# Shaping an antibody interface against SepF

The target is the cell division protein SepF, from the Terrabacteria group: MSLFNKKNNEPVSDIGFDALKFFRVSDSSKIYEYAEEIMHRVPIVINLSDCLITEANEVLLFLTGVLYACDGEIVKIQDKIYLMAQKSDLNGPTLKRFISEYSSKK

The starting antibody Fv, numbered sequentially along each chain, is: VH: EVQLVQSGAEVKKPGESLKISCKGSGYTFTSYDIGWVRQMPGKGLEWMGIIDPDDGKTRYSPSFQGQVTISADKSITTAYLQWSSLKASDTAMYYCARIDTNDEGTTFHWGQGTLVTVSS VL: DIVMTQTPLSSPVTLGQPASISCRSSQSFSFKPLRTFFYWLQQRPGQPPRLLIYEVSKRASGVPDRFSGSGAGTDFTLKISRVEAEDVGVYYCMQTLQAPFTFGGGTKVEIK

All structures and binding effects described here come from computation rather than measurement.

## Around target Leu52, Ile53 and Thr54

The first candidate puts methionine in place of heavy-chain Asp33 and glutamine in place of heavy-chain Asp103. In the prediction, this mutant looks like a large step backward. Asp33 lies against target Leu52 and hydrogen-bonds to the Ile53 backbone, whereas Asp103 only grazes target Lys106. The mutant cannot be placed reliably on the target. Losing the hydrogen bond is a plausible cause, but the pair does not isolate it.

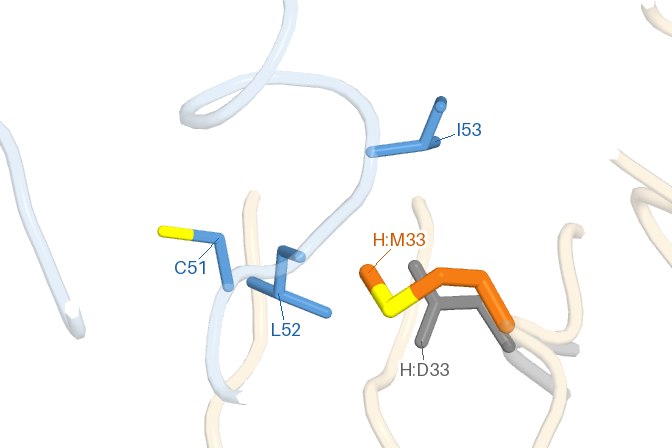
Methionine (orange) in place of heavy-chain Asp33 (gray), overlaid on the earlier pose beside target Cys51, Leu52 and Ile53 (blue). Only one of the repeated predictions is pictured each time, with dashes for its possible hydrogen bonds; a bond that most other predictions lack is treated as absent in the text.

Carrying serine in place of light-chain Ala99, the antibody is predicted to bind less well than the current lead, still the starting design. Alanine rests on target Thr54, and with serine no dependable binding arrangement emerges. A hydroxyl may be costly to bury here.

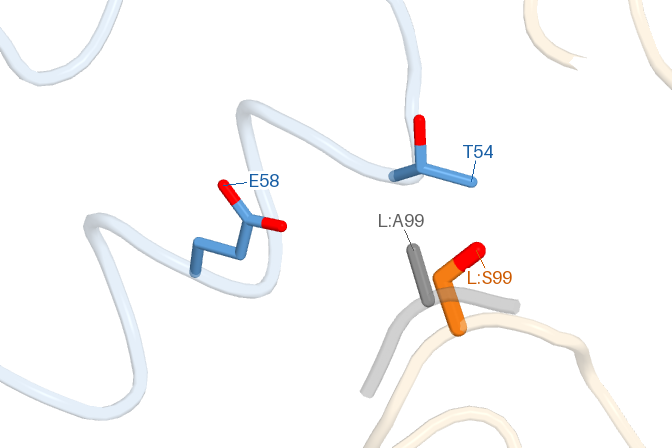
Serine in place of light-chain Ala99, with target Thr54 and Glu58.

If isoleucine were put in place of heavy-chain Asp33, binding would be expected to suffer severely. The modelled complex becomes uncertain, this time through a single mutation. Like methionine, isoleucine has no side-chain group that can hydrogen-bond to the target's Ile53 backbone, which suggests that this position needs polarity.

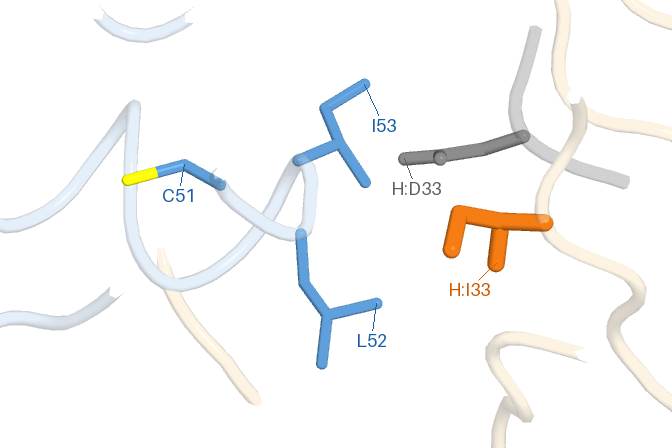
Isoleucine in place of heavy-chain Asp33, with target Cys51, Leu52 and Ile53.

When proline is introduced in place of heavy-chain Asp52, along with alanine in place of heavy-chain Ile99, predicted binding is greatly weakened. The original residues touch target Leu52 and Ile53, respectively, and the mutant finds no convincing placement. Proline may distort its loop, or alanine may leave a cavity. The starting design remains the lead.

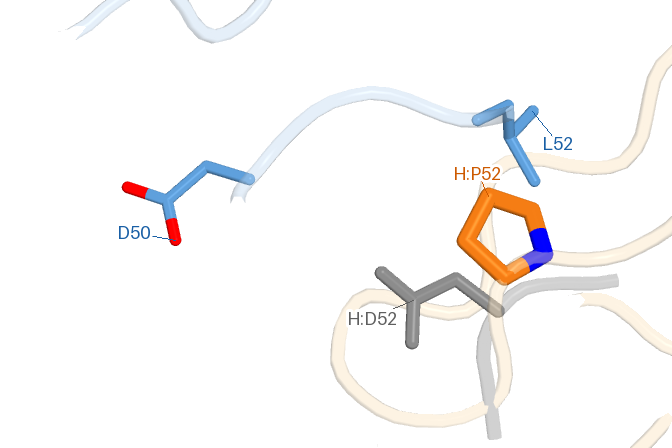
Proline in place of heavy-chain Asp52, overlaid on the earlier pose beside target Asp50 and Leu52.

## The target helix and neighbouring strands

The next candidate has serine in place of heavy-chain Asn102 and isoleucine in place of light-chain Pro33. As modelled, it looks like an improvement. Serine, like asparagine, only brushes target Lys76 and Asp79. Isoleucine trades proline's contact with target Thr64 for Ile74 and Tyr82 on the strands, while heavy-chain Lys57 leaves target Leu52. The new hydrophobic packing may explain the gain, though neither mutation is tested alone. Both are carried forward.

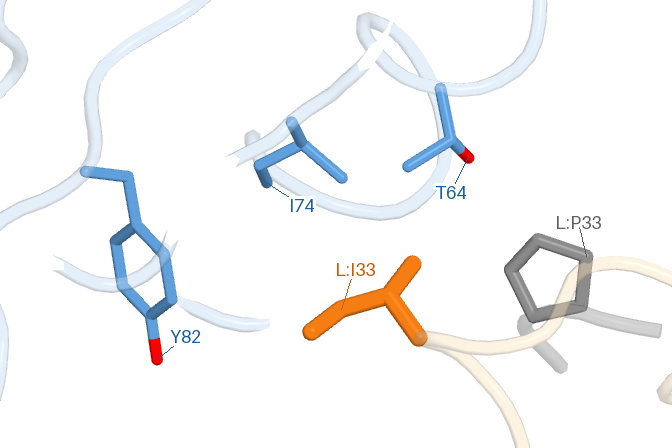
Isoleucine in place of light-chain Pro33, with target Thr64, Ile74 and Tyr82.

Carrying valine in place of heavy-chain Ile51 and histidine in place of light-chain Leu97, the antibody has poorer computed binding than the current lead. Either residue at position 51 hardly reaches target Leu52. Leu97 sits against target Leu61, whereas histidine only skims Leu61 and Asn57. Light-chain Leu34 gains target Leu60 and Thr64, but light-chain Phe31 loses target Tyr68. Looser packing around Leu61 may contribute, and the pair is dropped.

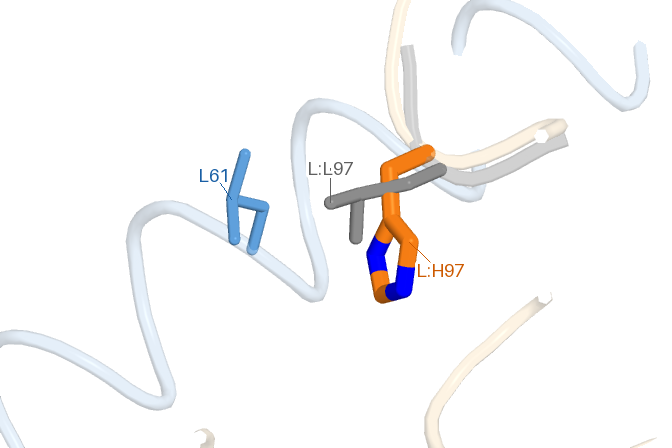
Histidine in place of light-chain Leu97, with target Leu61.

## Where the target loop enters the helix

If valine were put in place of heavy-chain Thr106, predicted binding would be about the same. Threonine has no consistent target partner in the current lead, while valine meets target Ile53. An added hydrophobic contact evidently need not bring a benefit, and threonine stays.

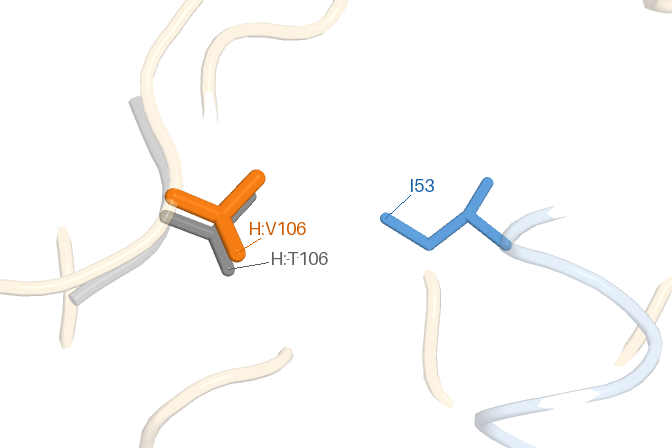
Valine in place of heavy-chain Thr106, with target Ile53.

When valine is introduced in place of light-chain Phe101, modelled binding is sharply weakened. The aromatic ring covers target Ile53 and Thr54, and without it the complex has no trustworthy geometry. Valine is probably too short to fill that space, so phenylalanine is retained.

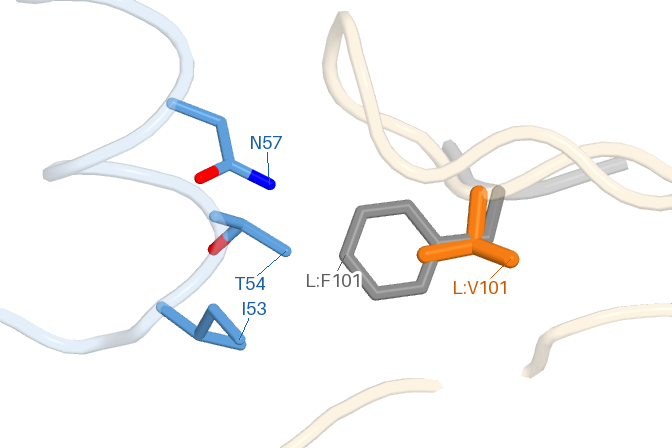
Valine in place of light-chain Phe101, with target Ile53, Thr54 and Asn57.

The mutant with glutamine in place of heavy-chain Asp33 looks like an improvement in predicted binding. Aspartate hydrogen-bonds to the backbone of target Ile53; glutamine keeps that bond, adds one to the Cys51 backbone and lies against Leu52. Elsewhere, heavy-chain Lys57 regains target Leu52, heavy-chain Thr101 meets target Lys80, and heavy-chain Asp103 hydrogen-bonds to target Ser104. An amide can both donate and accept hydrogen bonds, which may explain why it suits this backbone better than aspartate, methionine or isoleucine. This candidate becomes the current lead.

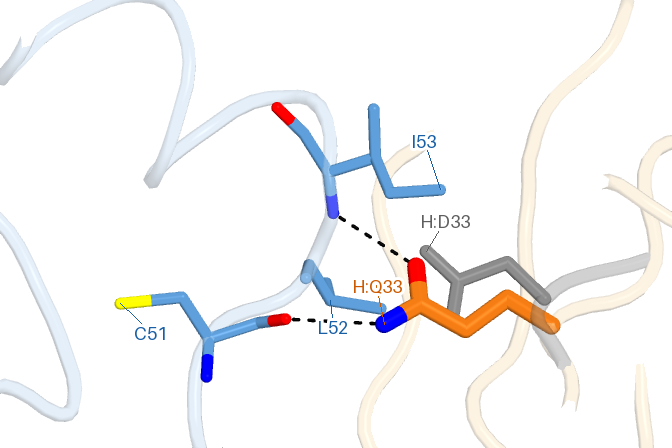
Glutamine in place of heavy-chain Asp33, with target Cys51, Leu52 and Ile53.

Carrying leucine in place of heavy-chain Ile51, the antibody is essentially unchanged in computed binding. Both side chains are hydrophobic, and both residues make only glancing contact with target Leu52. Isoleucine stays.

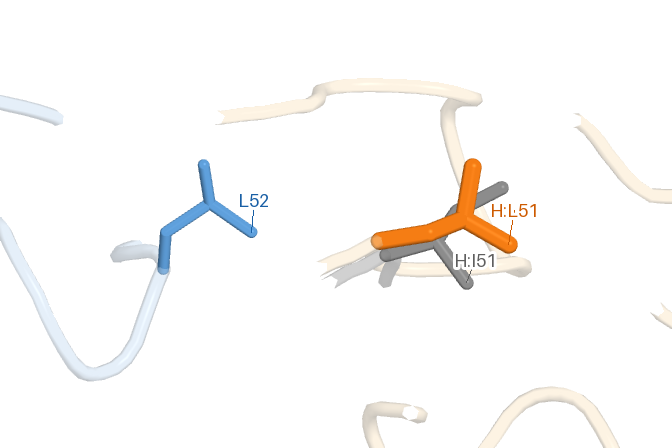
Leucine in place of heavy-chain Ile51, with target Leu52.

## The target's Asp79 loop and helix face

If isoleucine were put in place of heavy-chain Ser102 and phenylalanine in place of light-chain Leu97, binding would be expected to weaken. In the current lead, the Ser102 backbone hydrogen-bonds to target Lys76 and Asp79; isoleucine instead leans on Lys80. Neighbouring heavy-chain Asp103 loses its contacts with target Gln78, Asp79 and Ser104. Phenylalanine preserves leucine's contact with target Leu61, so the disturbed polar network is the likelier, though unproven, cause. Neither mutation is kept.

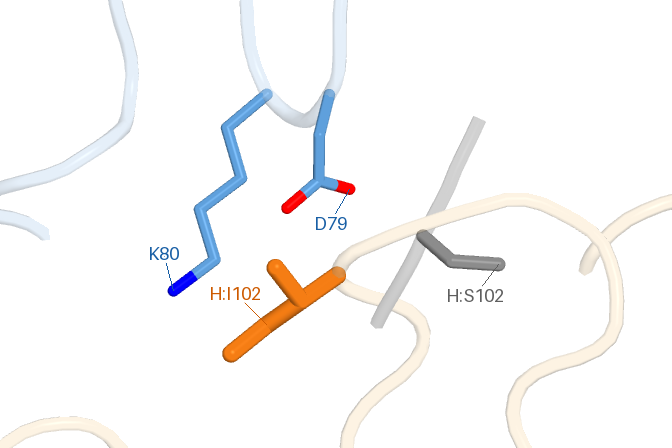
Isoleucine in place of heavy-chain Ser102, with target Asp79 and Lys80.

When serine is introduced in place of heavy-chain Thr107, with leucine in place of light-chain Phe37, predicted binding hardly moves. Position 107 has no lasting target contact either way. Leucine keeps phenylalanine's contact with target Asn57 but loses Leu60. Heavy-chain Asp103 gains a salt bridge to target Lys76, perhaps offsetting contacts that heavy-chain Thr101 and Ser102 lose around target Asp79 and Lys80. The lead stands.

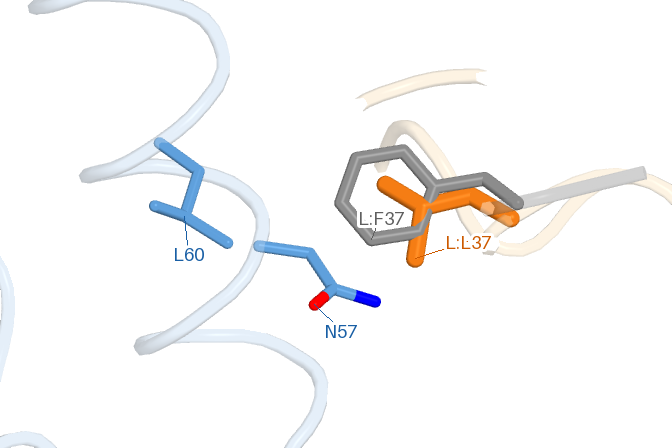
Leucine in place of light-chain Phe37, with target Asn57 and Leu60.

With tyrosine in place of light-chain Phe31 and valine in place of light-chain Ile33, the candidate looks level with the lead in the prediction. Tyrosine retains target Thr64 and Tyr68, reaches Ile74, and hydrogen-bonds to Glu73 and the Gly72 backbone. The smaller valine keeps target Ile74 but gives up Thr64. Gain and loss may cancel, and the pair is not adopted.

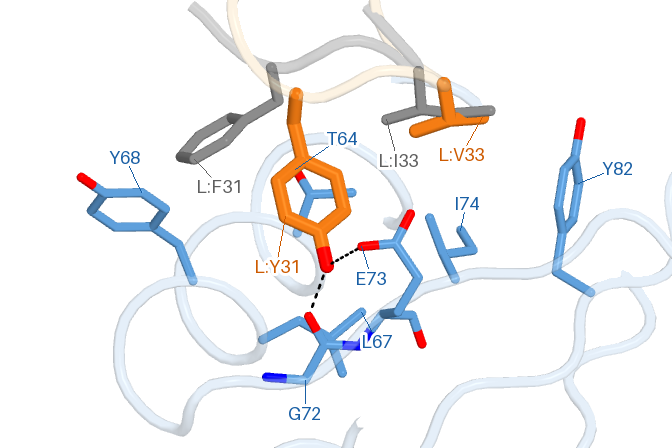
Tyrosine and valine in place of light-chain Phe31 and Ile33, with target residues including Thr64, Tyr68, Gly72, Glu73 and Ile74.

Carrying glutamine in place of light-chain Phe37, the antibody is predicted to bind about as well as the current lead. A hydrogen bond to target Asn57 replaces packing against Asn57 and Leu60, while several heavy-chain contacts rearrange. The position appears to tolerate polar and hydrophobic side chains alike, and phenylalanine remains.

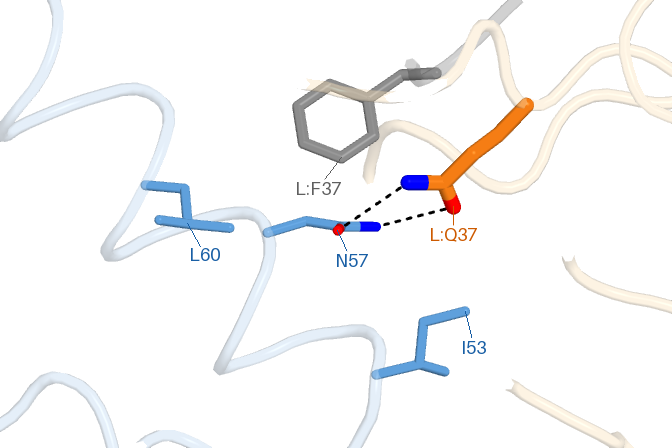
Glutamine in place of light-chain Phe37, with target Ile53, Asn57 and Leu60.

If tryptophan were put in place of light-chain Ile33, binding would be expected to improve. Isoleucine touches target Thr64 and Ile74 in the current lead; tryptophan keeps both and extends over Leu67, Tyr68, Gly72 and Glu73. Heavy-chain contacts also shift, but the likely explanation is that the broad indole ring spans helix and strand more fully than proline, valine or isoleucine. The mutation is carried forward.

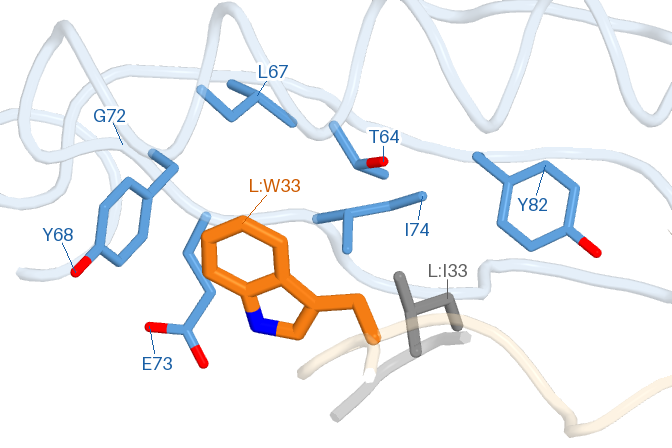
Tryptophan in place of light-chain Ile33, with target Thr64, Leu67, Tyr68, Gly72, Glu73, Ile74 and Tyr82.

## The rim beside target Leu52

When isoleucine is introduced in place of heavy-chain Thr58, computed binding is left essentially unchanged. Both residues scarcely reach target Leu52, and a new contact between heavy-chain Asp103 and target Lys80 brings no evident advantage. Threonine stays.

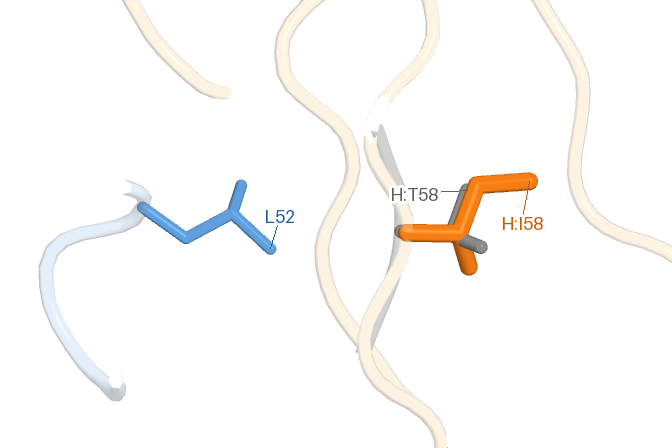
Isoleucine in place of heavy-chain Thr58, with target Leu52.

## The interface as a whole

The best design in the series is: VH: EVQLVQSGAEVKKPGESLKISCKGSGYTFTSYQIGWVRQMPGKGLEWMGIIDPDDGKTRYSPSFQGQVTISADKSITTAYLQWSSLKASDTAMYYCARIDTSDEGTTFHWGQGTLVTVSS VL: DIVMTQTPLSSPVTLGQPASISCRSSQSFSFKWLRTFFYWLQQRPGQPPRLLIYEVSKRASGVPDRFSGSGAGTDFTLKISRVEAEDVGVYYCMQTLQAPFTFGGGTKVEIK

It differs from the start by heavy-chain Gln33 and Ser102 and light-chain Trp33. It is predicted to bind far better, with a confidently modelled interface.

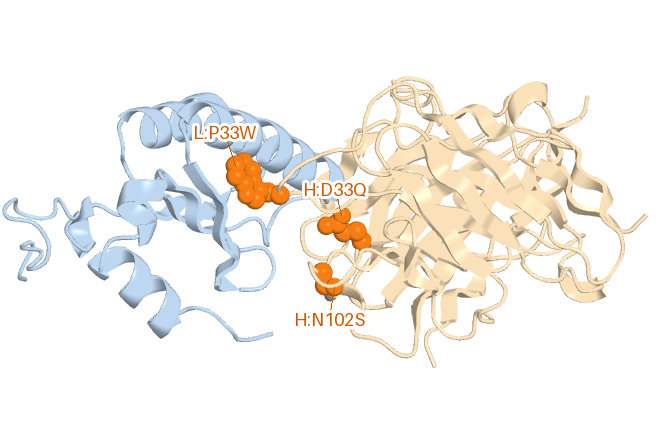
The final complex, with SepF pale blue, the antibody pale orange and the side chains that differ from the start as orange spheres.

At the start of the target helix, the predictions favor an amide at heavy-chain position 33 to hydrogen-bond with the target's Cys51 and Ile53 backbone. Beside it, they favor aromatic light-chain Phe101 over target Ile53 and Thr54, and small, nonpolar light-chain Ala99 against Thr54. Farther along, they favor a large aromatic residue at light-chain position 33, reaching from target Thr64 and Tyr68 to Ile74. Heavy-chain Arg59, never varied here, forms salt bridges with target Glu55 and Glu58, while heavy-chain Thr101 and Asp103 supply hydrogen bonds around target Asp79 and Lys80.

The predictions disfavor hydrophobic replacements at heavy-chain position 33, a small side chain at light-chain position 101 and a hydroxyl at light-chain position 99. Paired mutations argue more tentatively for keeping heavy-chain Asp52, Ile99 and Ser102 and light-chain Leu97.